Designing a minibinder for a bacterial DUF6922 domain-containing protein

How does a small helical protein grip a surface that mixes oily side chains with charged and polar ones? Burying the first kind is favorable, but the others need partners to replace the water they lose. This site on a bacterial DUF6922 domain-containing protein poses that problem to a 69-residue minibinder.

Target sequence: MSNNNEILQQLSKHLFWDVDISEVDVEKHVRFIVERVVTRGNLNDFKLLLKTYTKKMIAQNVVKIRSLDKKTINFLSIYFDIDKKDFRCYS

Starting binder: QEEEEEEEEDFSDMEVELLIELFKEKVLKSGNSKGVKIFRKIIKEFRKGDSSRDKIVRKFIRNLRKLSQ

Structure prediction before any mutation:
């Protein structure tokens, strides 16, 4: 199996409850996967994300998420060294 | 005064683990012996359970920002 499919099989199934996982592509759907992991994932899911994408790629996608709570914004800001004002949903 | 830094919210167990690994990474890349001593002190306090997770993470965040300068 390719590395692309390996992460999808290892991620928590609840992250993709509303989609057909066979239609999800690690290279095409980066923002979707990043959003689900950072909003709903556990530690293992986050570690898998870090193995799959660079921190820069992840940072570029998390700032575009439409809805994040303040605790999540604060954590992501610190972890990826992002100015909170750069988050789309920051207010 | 540093009271305004205490307004940051609590971190989950997952977030604490990730931040500890991040600090370890930055300390090792920096080659800064002062950073290594601070990292070891913070981890020792965390493993002993003497300080709350919030205090440990706040110490880590302050030191991470200093290492990033």
């Amino acid at each position: 199996m390719s590395n692309n499919n390996e992460i999808l099989q290892q991620l928590s199934k609840h992250l993709f409850w509303d989609v057909d996982i066979s239609e999800v592509d690690v290279e095409k759907h980066v923002r979707f996967i990043v959003e689900r992991v950072v909003t709903r994932g556990n530690l293992n899911d986050f570690k898998l994300l870090l193995k799959t994408y660079t921190k820069k790629m992840i940072a570029q996608n998390v700032v575009k998420i439409r809805s994040l709570d303040k605790k999540t914004i604060n954590f992501l800001s610190i972890y990826f060294d992002i100015d909170k004002k750069d988050f789309r949903c920051y207010s | 005064q540093e009271e305004e830094e205490e307004e940051e919210e609590d971190f989950s167990d997952m977030e604490v683990e990730l931040l500890i690994e991040l600090f370890k990474e930055k300390v090792l890349k920096s080659g800064n012996s002062k950073g290594v001593k601070i990292f070891r002190k913070i981890i020792k306090e965390f493993r002993k359970g003497d300080s709350s997770r919030d205090k440990i993470v706040r110490k880590f965040i302050r030191n991470l920002r200093k290492l990033s300068q």

All structures and outcomes here are computed from models of the interface, not measured. Each mutant alters the current lead, the best binder so far, and its mutations carry forward only if it takes over.

1. What do p.Glu8Gly, p.Asp10Ser and p.Glu15Gln do together? Loop residues Glu8 and Asp10 graze target Asn74 and Lys71 respectively, while Glu15, in helix 1, rests on target Phe75. Result: Predicted affinity increases, making this the current lead. The binder shifts, Gln15 adds a hydrogen bond to target Thr72, and the Glu9 backbone gains one to target Lys71. These bonds may outweigh a lost salt bridge to target Lys55.

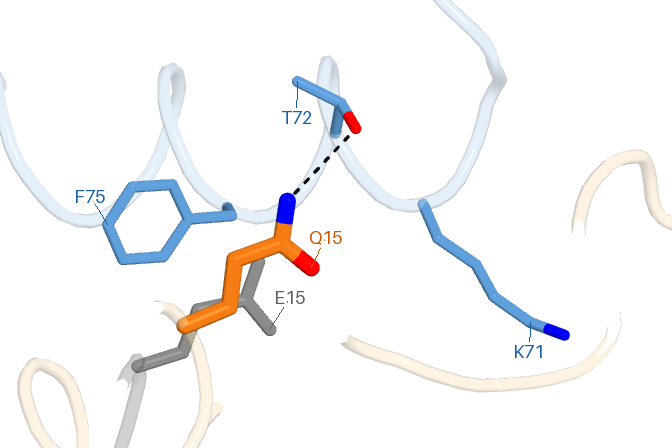
The p.Glu15Gln site, with the old side chain gray, the new one orange, and target Lys71, Thr72 and Phe75 blue. Throughout, dashed lines are the polar contacts of just the one model drawn; a bond that most other predictions lack is treated as absent in the text.

2. What about p.Glu7Arg, p.Gln15Lys and p.Asp54Ser? Gln15 bonds to target Thr72, while target Lys71 brushes loop residue Glu7 and forms a salt bridge with Asp54 of helix 3. Result: The mutant is predicted to impair binding. The binder moves, losing that hydrogen bond and salt bridge. Added positive charge probably suits the lysine's surroundings poorly.

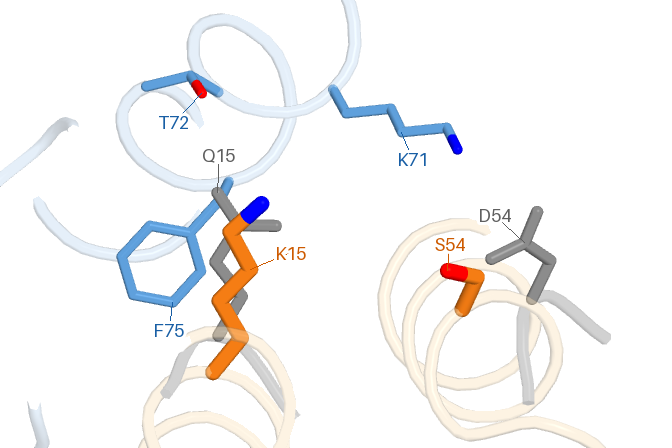
Mutations p.Gln15Lys and p.Asp54Ser beside target Lys71, Thr72 and Phe75.

3. How do p.Phe11Val and p.Leu18Pro fare? Loop residue Phe11 leans on target Lys71, and Leu18, in helix 1, nestles among target Leu43, Phe46, Phe75 and Tyr79. Result: The pair is predicted to be severely damaging. No reliable bound arrangement emerges. Proline, lacking a backbone hydrogen-bond donor, plausibly disrupts the helix.

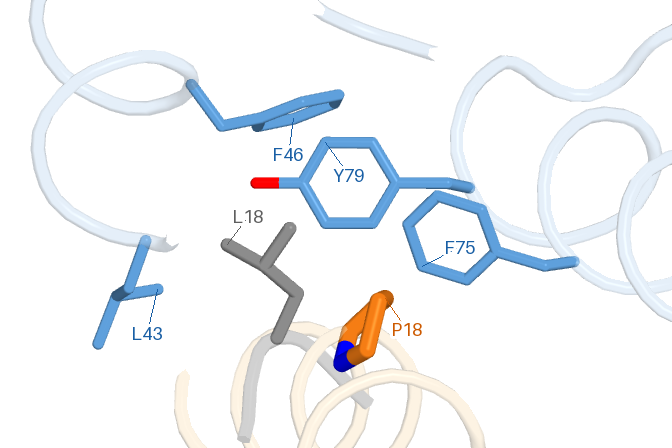
Mutation p.Leu18Pro laid onto the earlier pose, with target Leu43, Phe46, Phe75 and Tyr79.

4. What follows from p.Gly35Phe in helix 2 and p.Phe60Leu in helix 3? Neither original residue steadily touches the target. Result: The pair is predicted to be advantageous and joins the current lead. The new residues make no steady contact either, so contacts leave the gain unexplained.

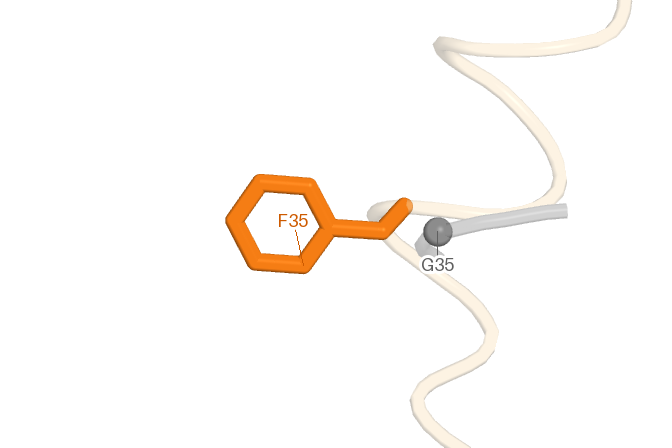
The p.Gly35Phe site, with no target residue near enough to draw.

5. Where do p.Glu9Met, p.Glu21Thr and p.Arg65Val take us? Glu9 meets target Asp69 and Lys71, Glu21 in helix 1 pairs with target Lys47, and Arg65 in helix 3 lies against target Ile78, near Lys84. Result: Predicted affinity decreases sharply. The binder repositions, losing the backbone bond to Lys71 and the salt bridge to Lys47, which suggests that these polar links help anchor it.

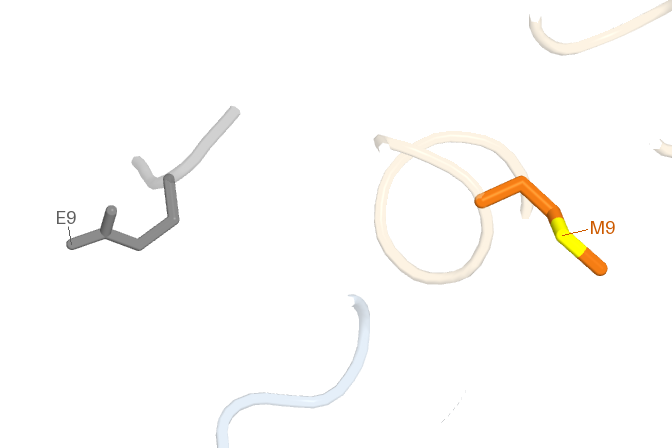
Mutation p.Glu9Met, with the old binder laid onto the new pose and no target residue close enough to draw.

6. And p.Glu9Tyr with p.Gln15Val? The original residues hydrogen-bond to target Lys71 and Thr72 respectively. Result: This mutant is predicted to impair binding greatly. Tyr9 finds no steady partner, and Val15 keeps only target Phe75. Extra packing by binder Phe11 apparently cannot replace the missing bonds.

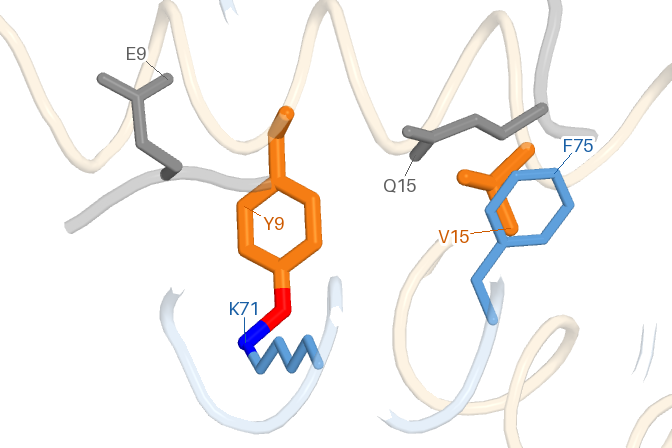
Mutations p.Glu9Tyr and p.Gln15Val near target Lys71 and Phe75, with the old binder laid onto the new pose.

7. What happens with p.Glu9Trp and p.Leu18Val? Glu9 bonds to target Lys71, and Leu18 sits in the target's hydrophobic patch. Result: Predicted affinity decreases. Trp9 has no lasting contact, Val18 no longer reaches target Leu43, and the shifted binder loses its Asp54 salt bridge. A looser hold on Lys71 is a likely cause.

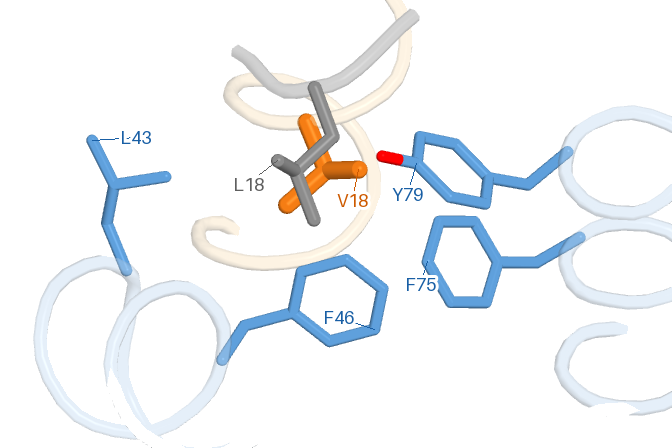
Mutation p.Leu18Val among target Leu43, Phe46, Phe75 and Tyr79.

8. What should we expect from p.Gln15Met and p.Asp54Asn? Gln15 contacts target Thr72 and Phe75, and Asp54 pairs with target Lys71. Result: The combination is predicted to be damaging. Met15 touches all three but lacks the hydrogen bond, Asn54 trades the salt bridge for a hydrogen bond, and Glu9 loses its backbone bond. Broader packing seems insufficient compensation.

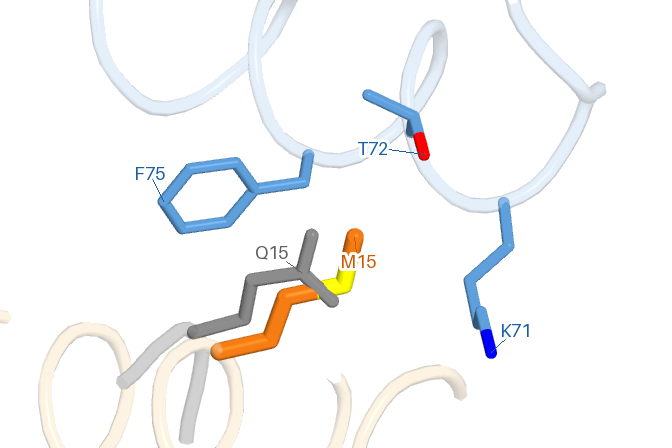
Mutation p.Gln15Met against target Lys71, Thr72 and Phe75.

9. How about p.Glu2Ala, p.Leu19Ile and p.Leu64Met? Loop residue Glu2 has no steady partner, Leu19 in helix 1 touches target Phe75, and Leu64 in helix 3 touches target Ile78. Result: Together they are predicted to impair binding. Both contacts persist and Ile19 also reaches Ile78, so the contacts offer no clear reason.

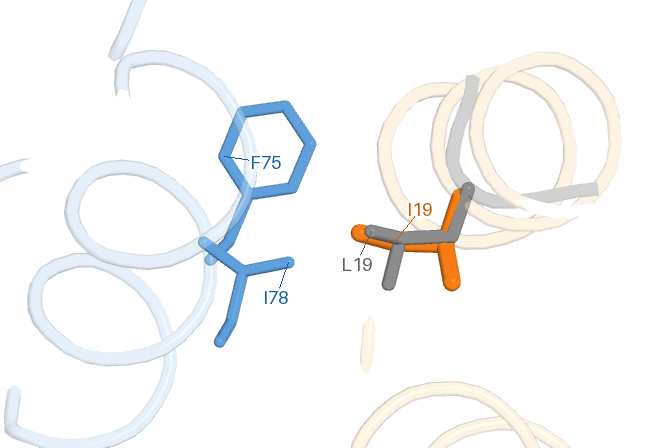
Mutation p.Leu19Ile beside target Phe75 and Ile78.

10. What comes of p.Phe11Leu and p.Arg65Thr? Phe11 rests on target Lys71, and Arg65 on target Ile78. Result: Predicted affinity decreases steeply. Leu11 adds target Phe75, but Thr65 disengages and the binder shifts, breaking the Asp54 salt bridge. The larger original side chains may help hold the binder in register.

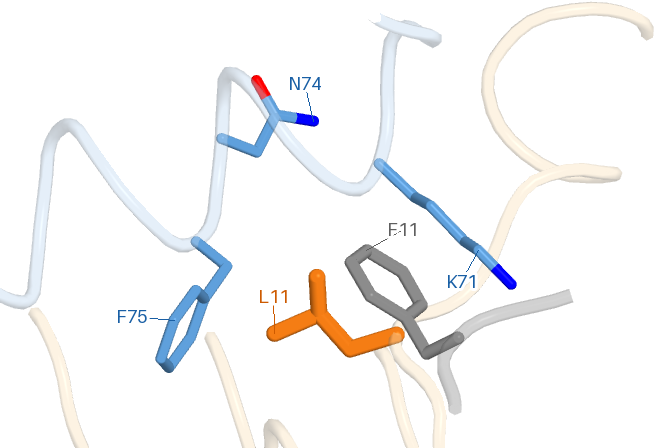
Mutation p.Phe11Leu with target Lys71, Asn74 and Phe75.

11. Which way do p.Phe11Tyr and p.Leu18Ala go? Phe11 touches target Lys71, while Leu18 spans target Leu43, Phe46, Phe75 and Tyr79. Result: This mutant is predicted to improve binding and becomes the current lead. Tyr11 keeps Lys71 and hydrogen-bonds to target Asn74. Ala18 retains only the phenylalanines, while binder Met14 gains Phe75. The new bond may drive the gain, though neither mutation is tested alone.

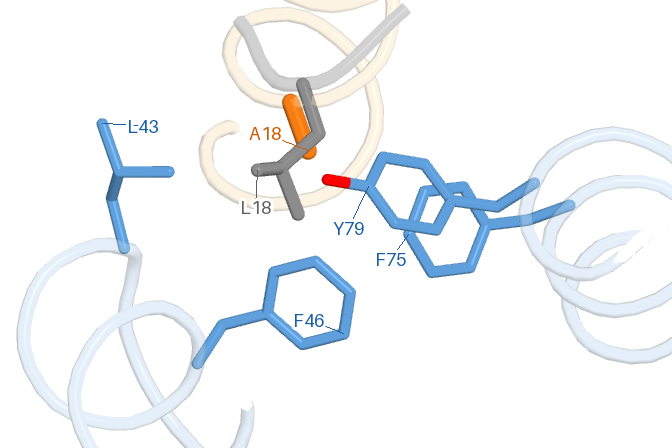
Mutation p.Leu18Ala facing target Leu43, Phe46, Phe75 and Tyr79.

12. What do p.Glu17Val and p.Leu19Ile bring to helix 1? The original residues lie against target Leu43 and Phe75 respectively. Result: The pair is predicted to be tolerated, with essentially no change, so the current lead stays. Both contacts survive, suggesting that these branched side chains pack about as well.

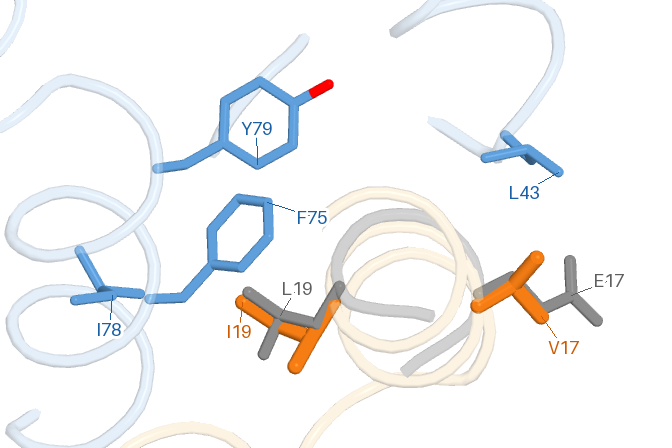
Mutations p.Glu17Val and p.Leu19Ile near target Leu43, Phe75, Ile78 and Tyr79.

13. What of p.Ser10Trp, p.Tyr11Asp and p.Gln15Leu? Ser10 skims target Lys71, while Tyr11 and Gln15 bond to target Asn74 and Thr72. Result: The trio is predicted to be highly damaging. The binder cannot be placed with confidence, perhaps because an aromatic ring and both original hydrogen-bonding groups disappear together.

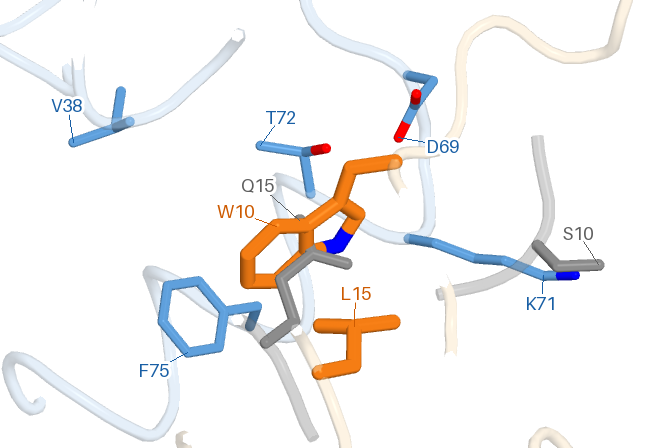
Mutations p.Ser10Trp and p.Gln15Leu laid onto the earlier pose, with target Val38, Asp69, Lys71, Thr72 and Phe75.

14. How does the binder respond to p.Tyr11Gln and p.Ile61Gln? Tyr11 engages target Lys71 and Asn74, and Ile61 in helix 3 meets target Ile78. Result: Predicted affinity decreases. Gln61 keeps its contact, but Gln11 moves to target Thr39 and Thr72, and the displaced binder loses the Asp54 salt bridge. Flexible glutamine probably cannot substitute for the ring.

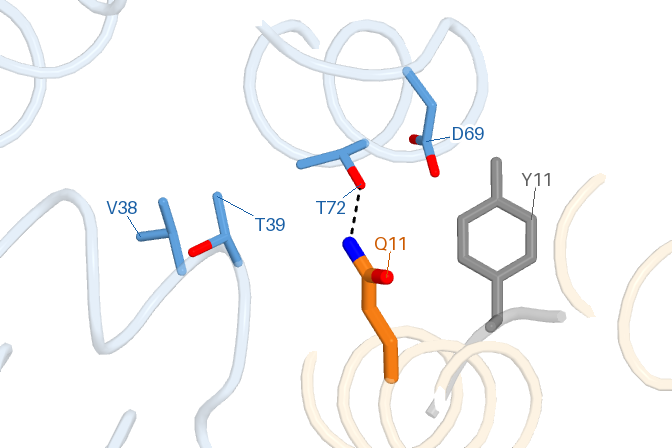
Mutation p.Tyr11Gln near target Val38, Thr39, Asp69 and Thr72, with the old binder laid onto the new pose.

15. What is the effect of p.Glu9Asp, p.Leu19Asn and p.Ile61Leu? Glu9 now only grazes target Asp69 and Lys71, while Leu19 touches target Phe75 and Ile61 touches target Ile78. Result: They are predicted to impair binding severely. Both packing contacts remain, and Asp9 makes a backbone bond to Lys71 while lying near negatively charged Asp69. Charge repulsion, or polar asparagine against an oily ring, could be responsible.

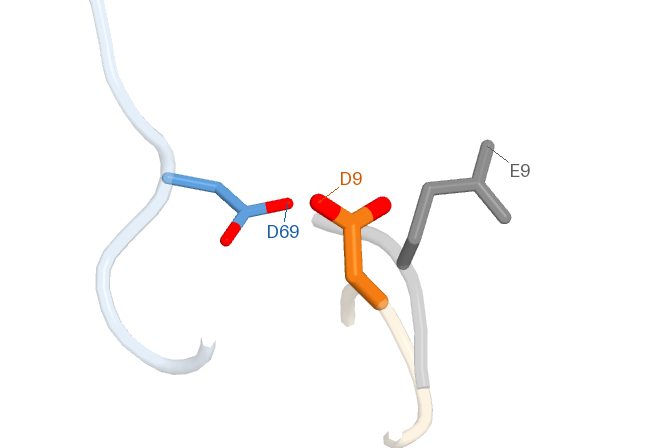
Mutation p.Glu9Asp beside target Asp69.

16. How do p.Val16Leu in helix 1 and p.Leu67Ile in helix 3 turn out? Neither original residue has a steady target partner. Result: Predicted affinity increases, and the mutant becomes the current lead. Neither replacement gains a partner, and Glu9 again lies near the like charge of target Asp69, so contacts do not explain the improvement.

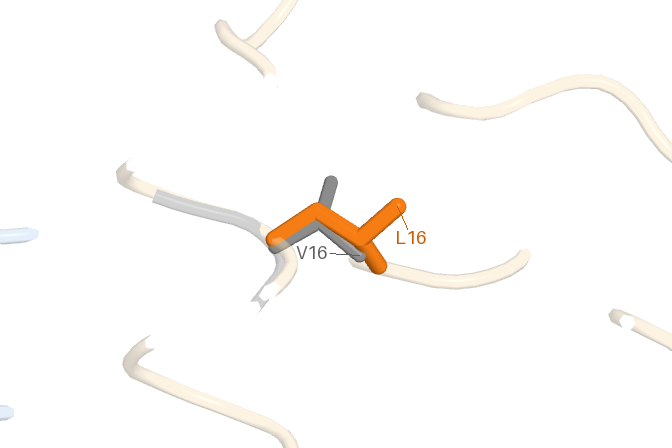
The p.Val16Leu site, with no target residue within drawing range.

The best design combines mutants 1, 4, 11 and 16. Its interface is modelled confidently, and its predicted binding is far better than the starting binder's.

Final binder: QEEEEEEGESYSDMQLEALIELFKEKVLKSGNSKFVKIFRKIIKEFRKGDSSRDKIVRKLIRNLRKISQ

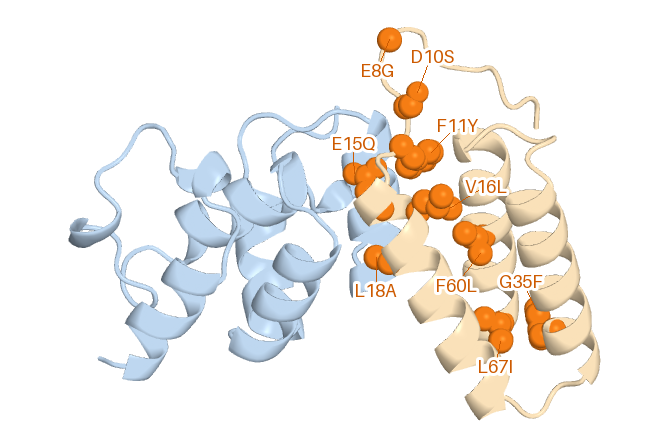
The final complex, with the target pale blue, the binder pale orange and side chains that differ from the start as orange spheres.

So what does this target want? The predictions favor a hydrophobic face, with binder Met14, Ala18, Leu19 and Leu22 covering the patch around target Phe46, Phe75 and Tyr79, and binder Ile61 and Leu64 against target Ile78. Position 18 can be small. Around that face they favor specific polar partners: Tyr11 for target Asn74, Gln15 for target Thr72, Glu21 for target Lys47, and Asp54 and the Glu9 backbone for target Lys71.

Because mutations always arrive in groups, individual preferences remain inferences. Still, the predictions argue against replacing Glu9, removing the ring at position 11, putting proline in helix 1, making positions 19 or 61 polar, and trading polar links for extra packing.